Designing a minibinder against a bacterial phosphocarrier protein

The surface this binder covers on its target, a phosphocarrier protein from the Terrabacteria group, is made of two helical stretches and their adjoining loops. One side presents a histidine and an arginine, the other a hydrophobic patch of valine, phenylalanine and leucine. All structures and outcomes here come from computation, and none has been measured in an experiment.

The target sequence: MEQCKYVITDELGIHARPAGQLVQLAGKFACELRLVNAQGEQCDLRQVFKVLSLGVRCGDQVTVVADGVDESAACAALQAFLRENL

The 80-residue starting binder: SPSIEGFSKEDLEIYEVLLEKVKERGFTEEEAAKVIIEKIKGKLGEIIREAWREIKDPEERSEIFDVLADAIAEEVRARQ

Computed backbone of the complex, before any changes:
Amino acid sequence: MEQCKYVITDELGIHARPAGQLVQLAGKFACELRLVNAQGEQCDLRQVFKVLSLGVRCGDQVTVVADGVDESAACAALQAFLRENL
Amino acid sequence: SPSIEGFSKEDLEIYEVLLEKVKERGFTEEEAAKVIIEKIKGKLGEIIREAWREIKDPEERSEIFDVLADAIAEEVRARQ
């Protein structure tokens, strides 16, 4: 199991465009992927409406949890996406 | 039973795009329509409308709405 943390800087938070892109990227990996909001609520990172429902805003810390054969690659890719787009 | 009564022109455009995409995933128009209408009328409807407005490029919009359609199709399947 691997985790990475990131503080959202996008003024709109995790809105539909980056949420859709996150879910597309998550689909490239085999491991279990979860997104955890600042309140400890979590969802399957492959469920776009659940990701949007977490209500992640600018300034919120999120945690990506990856558990499986490609967990290190998944965390690295998702963290890079967050840094570049959110 | 949910209906498209009261849909704006924008809601109808979104409905048609999502309906076509969910039908491509193997569901009947009736099965797909129920879930799509619920999403547009529900608490996530404004988020869907904001995505429609934000993403101007037709190809990018179609890609993101494919992600939405996949999630809707999963919900349709779960109701079977």

Each variant is compared with the parent sequence, meaning the best design so far. Substitutions are always in the binder.

Ile55→Tyr is predicted to bind far worse. Ile55 sits in the loop after the binder's third helix, against the target's Arg17. The variant has no reliable placement on the target, so we can only infer that an aromatic ring is too bulky here.

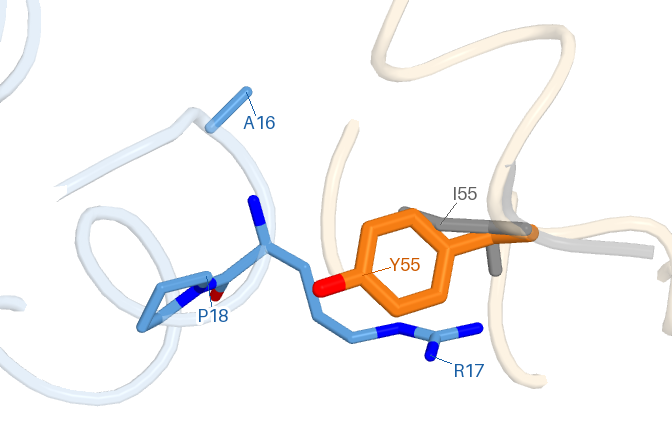
Ile55→Tyr, overlaid on the parent's pose near the target's Ala16, Arg17 and Pro18, with the old side chain gray, the new one orange and target residues blue. Each close-up shows one of several predicted models, with close polar atoms joined by dashes; the text goes by what most predictions agree on, which may be fewer bonds.

With Ala51→Phe/Ala71→Asp, predicted binding is worse. In the third helix, Ala51 only grazes the target's Ala16, whereas Phe reaches Ala16, Val48 and Leu52. In the fourth, Asp71 adds hydrogen bonds to the target's backbone at Val48 and Phe49. But the binder's Glu54 loses its salt bridge to the target's Arg17, and its Lys39 and Leu68 lose hydrophobic contacts. Either substitution could be responsible.

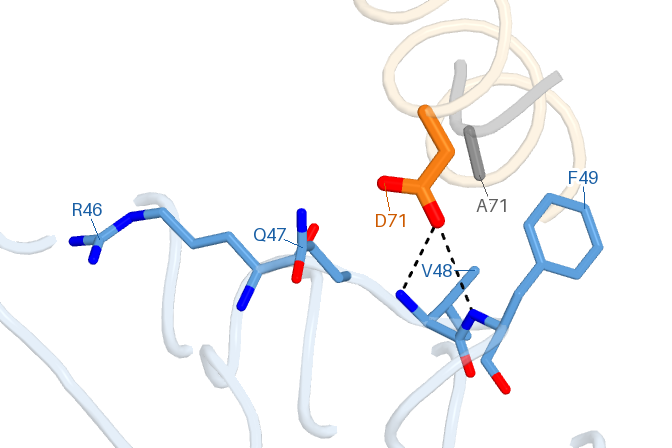
Ala71→Asp beside the target's Arg46, Gln47, Val48 and Phe49.

Ala51→Val/Glu54→Lys gives far worse predicted binding, with no convincing complex. The parent's Glu54, in the third helix, hydrogen-bonds to the target's His15 and pairs with Arg17. Lysine might be repelled by that arginine, though the larger side chain at binder position 51 could also contribute.

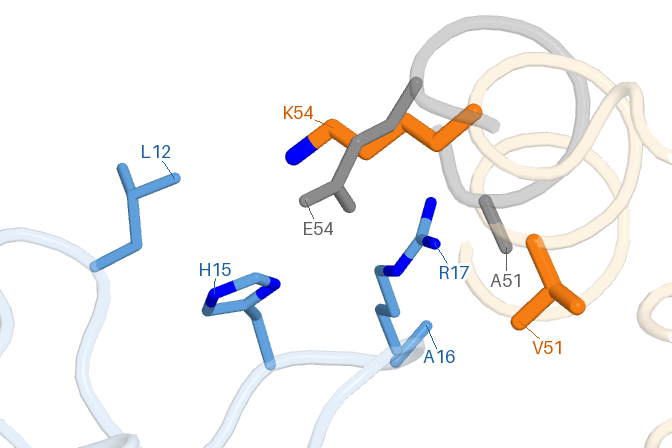
Glu54→Lys and Ala51→Val near the target's Leu12, His15, Ala16 and Arg17.

Tyr15→Phe/Ala51→Phe is expected to bind worse. Binder position 15, in the first helix, has no lasting target contact with either ring. Phe51 lies against the target's Ala16, Gly20, Val48 and Leu52, and the same Lys39, Glu54 and Leu68 interactions disappear as in the earlier Phe51 variant. The shared losses suggest that this ring makes room by disturbing its neighbors.

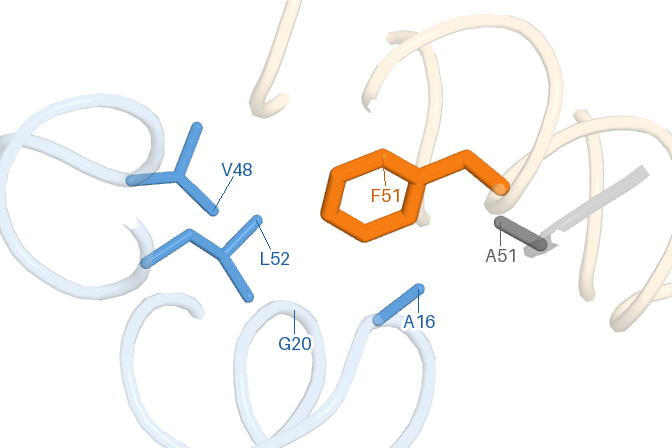
Ala51→Phe among the target's Ala16, Gly20, Val48 and Leu52.

For Ile55→Trp, the prediction is far worse binding. Isoleucine's contact with the target's Arg17 gives way to a complex too uncertain to interpret. As with tyrosine, the likely difficulty is fitting a large, rigid ring into this loop position.

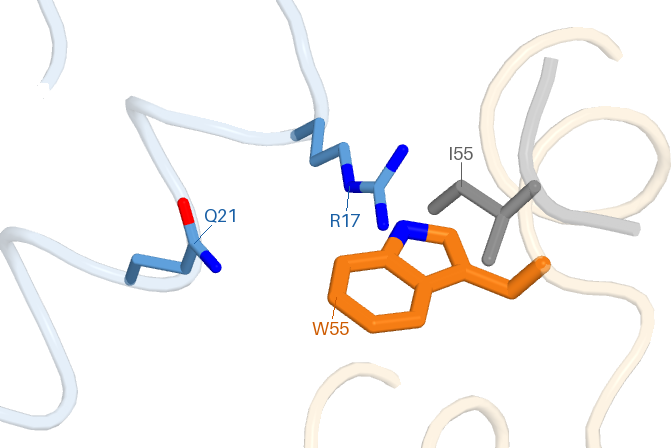
Ile55→Trp near the target's Arg17 and Gln21.

Glu60→Lys/Ala71→Gly is also predicted to bind far worse. Both positions lie in the binder's fourth helix. Glu60 forms a salt bridge with the target's Arg17, while Lys finds no stable partner. Ala71 rests on the target's Phe49, while Gly only brushes Val48 and Phe49 and may loosen the helix. The two effects cannot be separated.

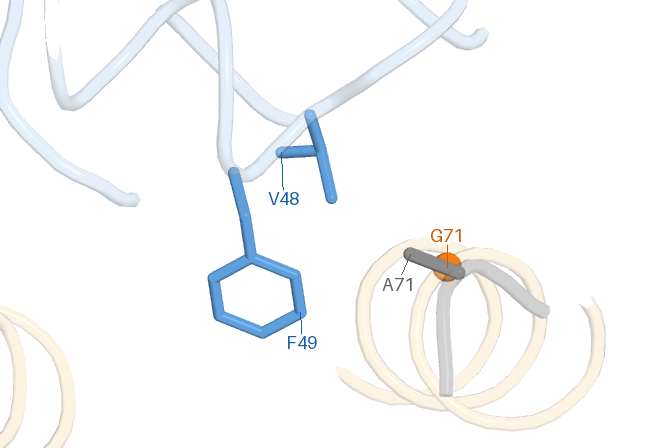
Ala71→Gly opposite the target's Val48 and Phe49.

Glu54→Ala makes the modelled binding worse. Alanine can hydrogen-bond to the target's Arg17 through its backbone, but the side-chain bond to His15 and the salt bridge are gone. The binder's Glu60 picks up some packing on Arg17, apparently too little to compensate.

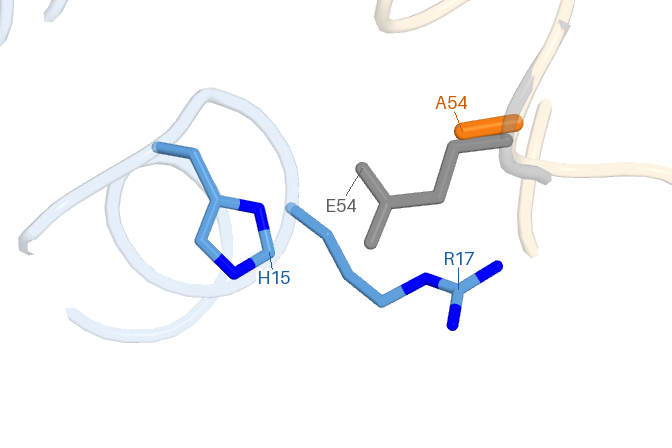
Glu54→Ala beside the target's His15 and Arg17.

Lys39→Tyr/Ile55→Val is predicted to bind better. Tyr39, in the second helix, meets the target's Phe49 as lysine did, but offers a broad aromatic surface. Val55 keeps the contact with the target's Arg17 using a smaller side chain. The binder's Glu54 gives up its packing and salt bridge with Arg17, gaining packing on His15 and a hydrogen bond to the Ala16 backbone, and the binder's Ile47 reaches the target's Ser53. Neither substitution can be credited alone, and both enter the parent sequence.

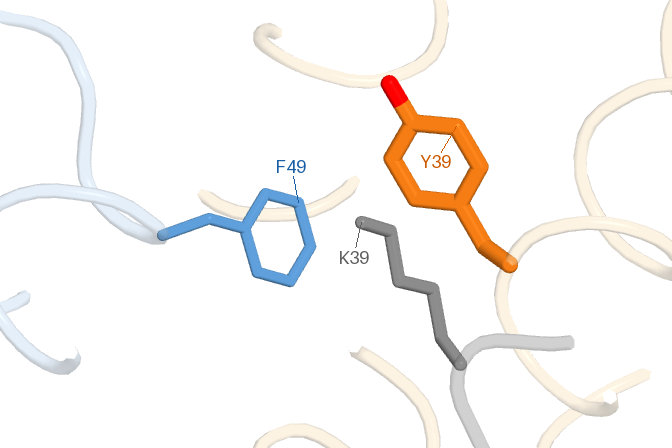
Lys39→Tyr next to the target's Phe49.

Ile64→Asn leaves predicted binding far worse, and the binder has no well-defined position. From the fourth helix, Ile64 covers the target's Arg17 and Gly20. Glycine leaves a shallow space on a helix, which a branched hydrocarbon probably fills better than a polar amide.

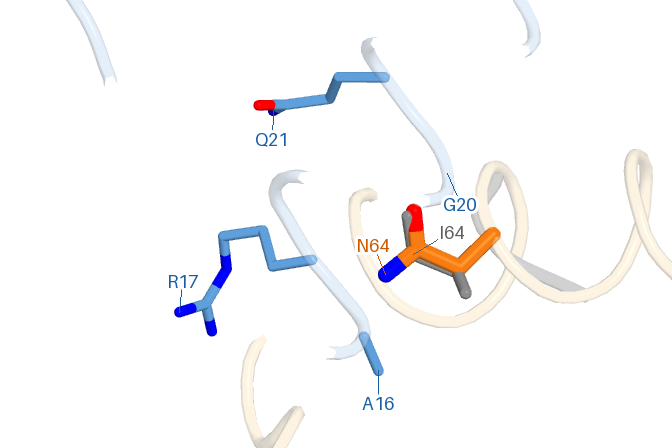
Ile64→Asn, overlaid on the parent's pose near the target's Ala16, Arg17, Gly20 and Gln21.

The pair Tyr39→Trp/Val67→Glu is computed to bind far worse. Val67, in the fourth helix, nestles among the target's Gly20, Val23, Gln24 and Val48, while Glu only skims Gln47 and Val48. Trp39 loses hold of the target's Phe49, which now meets the binder's Ala51, Ile64 and Phe65, indicating a shifted interface. A charge in valine's largely nonpolar site is a plausible cause, but the larger ring may share the blame.

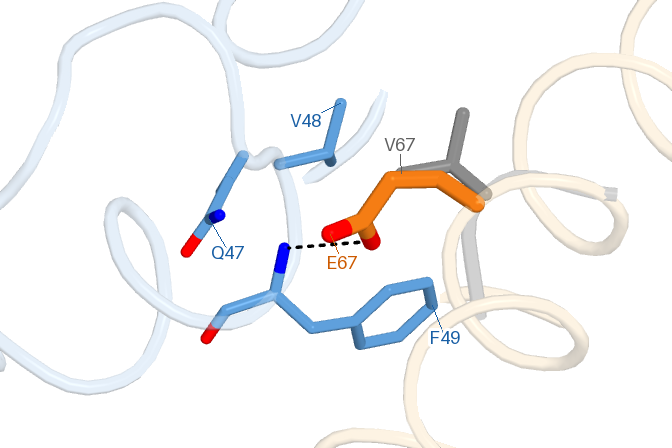
Val67→Glu near the target's Gln47, Val48 and Phe49, with the old binder overlaid on the new pose.

Worse binding is predicted for Glu54→Leu. In this parent, Glu54 hydrogen-bonds to the target's His15 and to the backbone of Ala16 and Arg17. Leucine still touches His15 but makes none of those bonds, so filling the space seems insufficient.

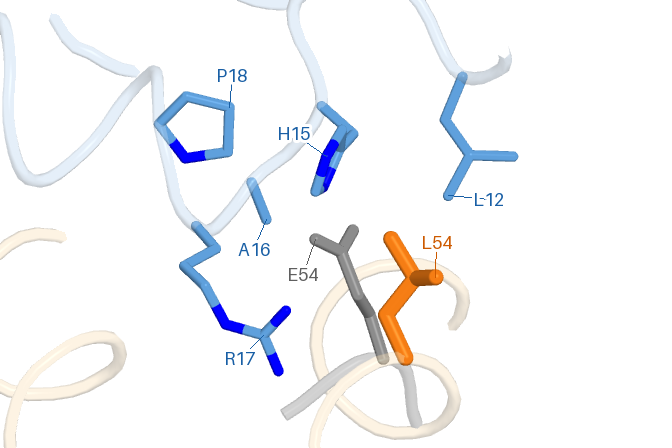
Glu54→Leu beside the target's Leu12, His15, Ala16, Arg17 and Pro18.

Ala71→Asp on its own is predicted to bind better and joins the parent sequence. Alanine simply rests on the target's Phe49. Aspartate contacts Gln47, Val48 and Phe49 and hydrogen-bonds to the backbone of the latter two. Backbone NH groups at the start of a helix often lack partners, and a short carboxylate is well suited to capping them. The binder's Glu60 also gains packing on the target's Arg17, while its Ile47 leaves Ser53. This casts suspicion on Phe51 in the earlier pairing, although the parent has since changed.

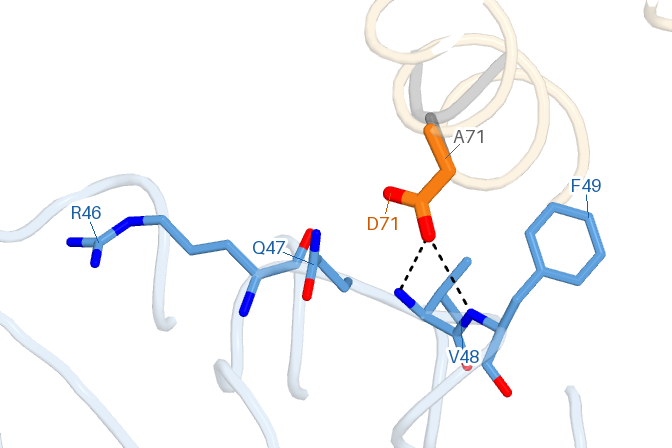
Ala71→Asp alongside the target's Arg46, Gln47, Val48 and Phe49.

In this new background, Ile64→Asn is predicted to bind far worse. Asparagine keeps contact with the target's Arg17 but no longer covers Gly20, and the binder's Val55 comes away from Arg17. Both tests point to a need for nonpolar bulk here.

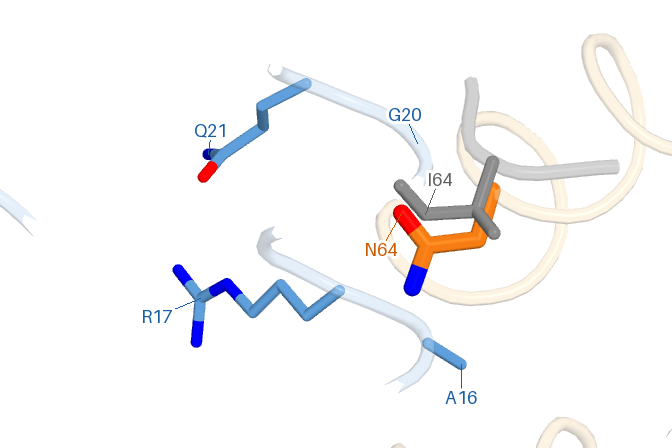
Ile64→Asn facing the target's Ala16, Arg17, Gly20 and Gln21.

Glu16→Tyr leaves predicted binding about the same, so the parent sequence stays. Neither side chain makes a persistent target contact from this spot in the binder's first helix, which probably explains the indifference.

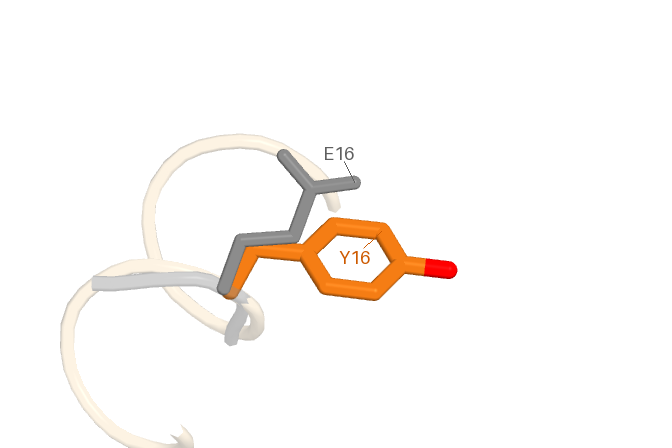
Glu16→Tyr, with no target residue close enough to be drawn.

Ala51→Phe alone is expected to bind far worse. The ring again reaches the target's Ala16, Gly20, Val48 and Leu52, and the binder's Glu50 and Glu60 find new contacts with Ala16 and Gln21, respectively. However, the binder's Ile64 loses both Arg17 and Gly20, and Glu60 stops packing on Arg17. The ring seems to compete for space that Ile64 already uses well.

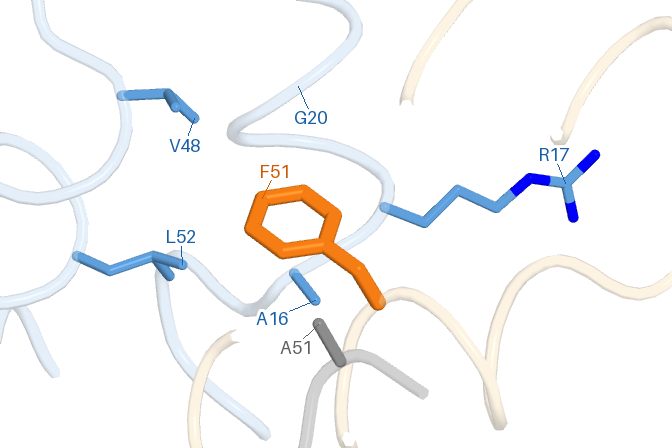
Ala51→Phe among the target's Ala16, Arg17, Gly20, Val48 and Leu52.

With Glu54→Gln, predicted binding is far worse and no dependable complex emerges. Glutamine nearly matches glutamate in shape, but is neutral and swaps an acceptor oxygen for a donor NH2. The bonds to the target's His15 and the Ala16 and Arg17 backbone may therefore depend on a carboxylate.

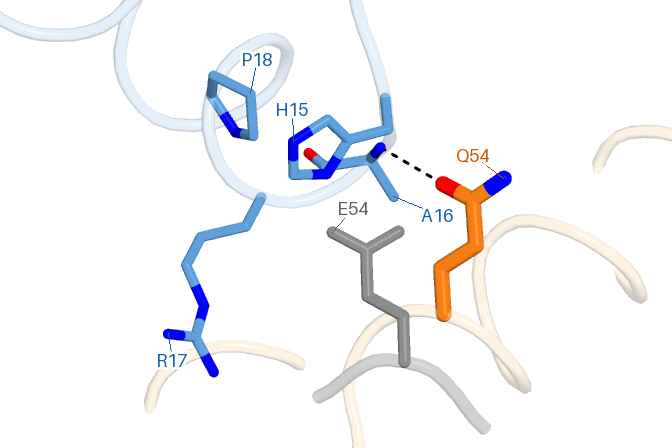
Glu54→Gln near the target's His15, Ala16, Arg17 and Pro18.

Glu54→Leu, now in the Asp71 parent, is predicted to bind far worse, with the binder's placement unresolved. Leucine's side chain cannot reproduce glutamate's hydrogen bonds. The contacts do not explain why the penalty is larger than before.

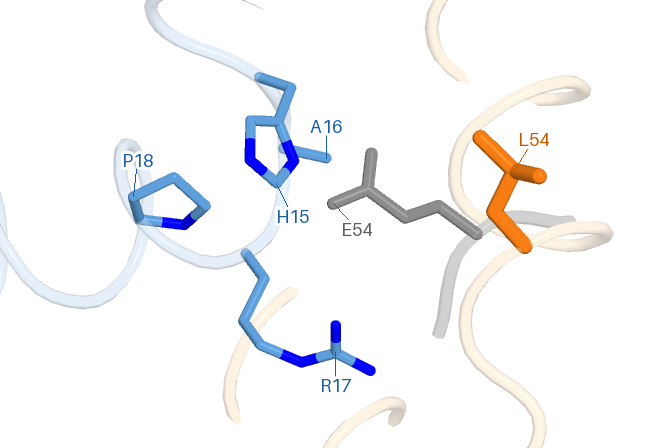
Glu54→Leu, overlaid on the parent's pose near the target's His15, Ala16, Arg17 and Pro18.

The best design carries Lys39→Tyr/Ile55→Val/Ala71→Asp. It is predicted to bind far better than the starting binder, and its interface is modelled with confidence.

Its sequence: SPSIEGFSKEDLEIYEVLLEKVKERGFTEEEAAKVIIEYIKGKLGEIIREAWREVKDPEERSEIFDVLADDIAEEVRARQ

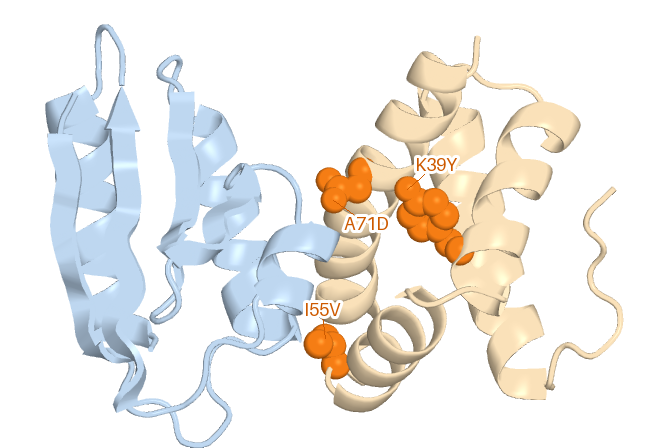
The final complex, with the target pale blue, the binder pale orange and side chains that differ from the start shown as orange spheres.

The predictions favor a hydrophobic center with an acidic anchor on each side. The binder's Tyr39, Leu44, Ile47, Ile48, Leu68 and Ile72 surround the target's Phe49, though none of these was tested alone. Its Ile64 and Val67 cover the target's helix around Gly20, where branched nonpolar side chains appear to fit best.

One anchor is the binder's Asp71, bonded to the target's backbone at Val48 and Phe49. The other is its Glu54, bonded to the target's His15 and the backbone at Ala16 and Arg17, and every replacement tried there lowers predicted binding. The binder's Glu60 supplies a salt bridge to the target's Arg17, with a compact Val55 packed against the same arginine.

On the binder, the predictions argue against aromatic rings at positions 51 and 55, asparagine at 64 and loss of the carboxylate at 54. With less certainty, because they were tried only in pairs, they also discourage Trp39, Val51, Lys60, Glu67 and Gly71. They favor keeping Ala51 small, since the extra contacts a ring makes there come at the expense of its neighbors.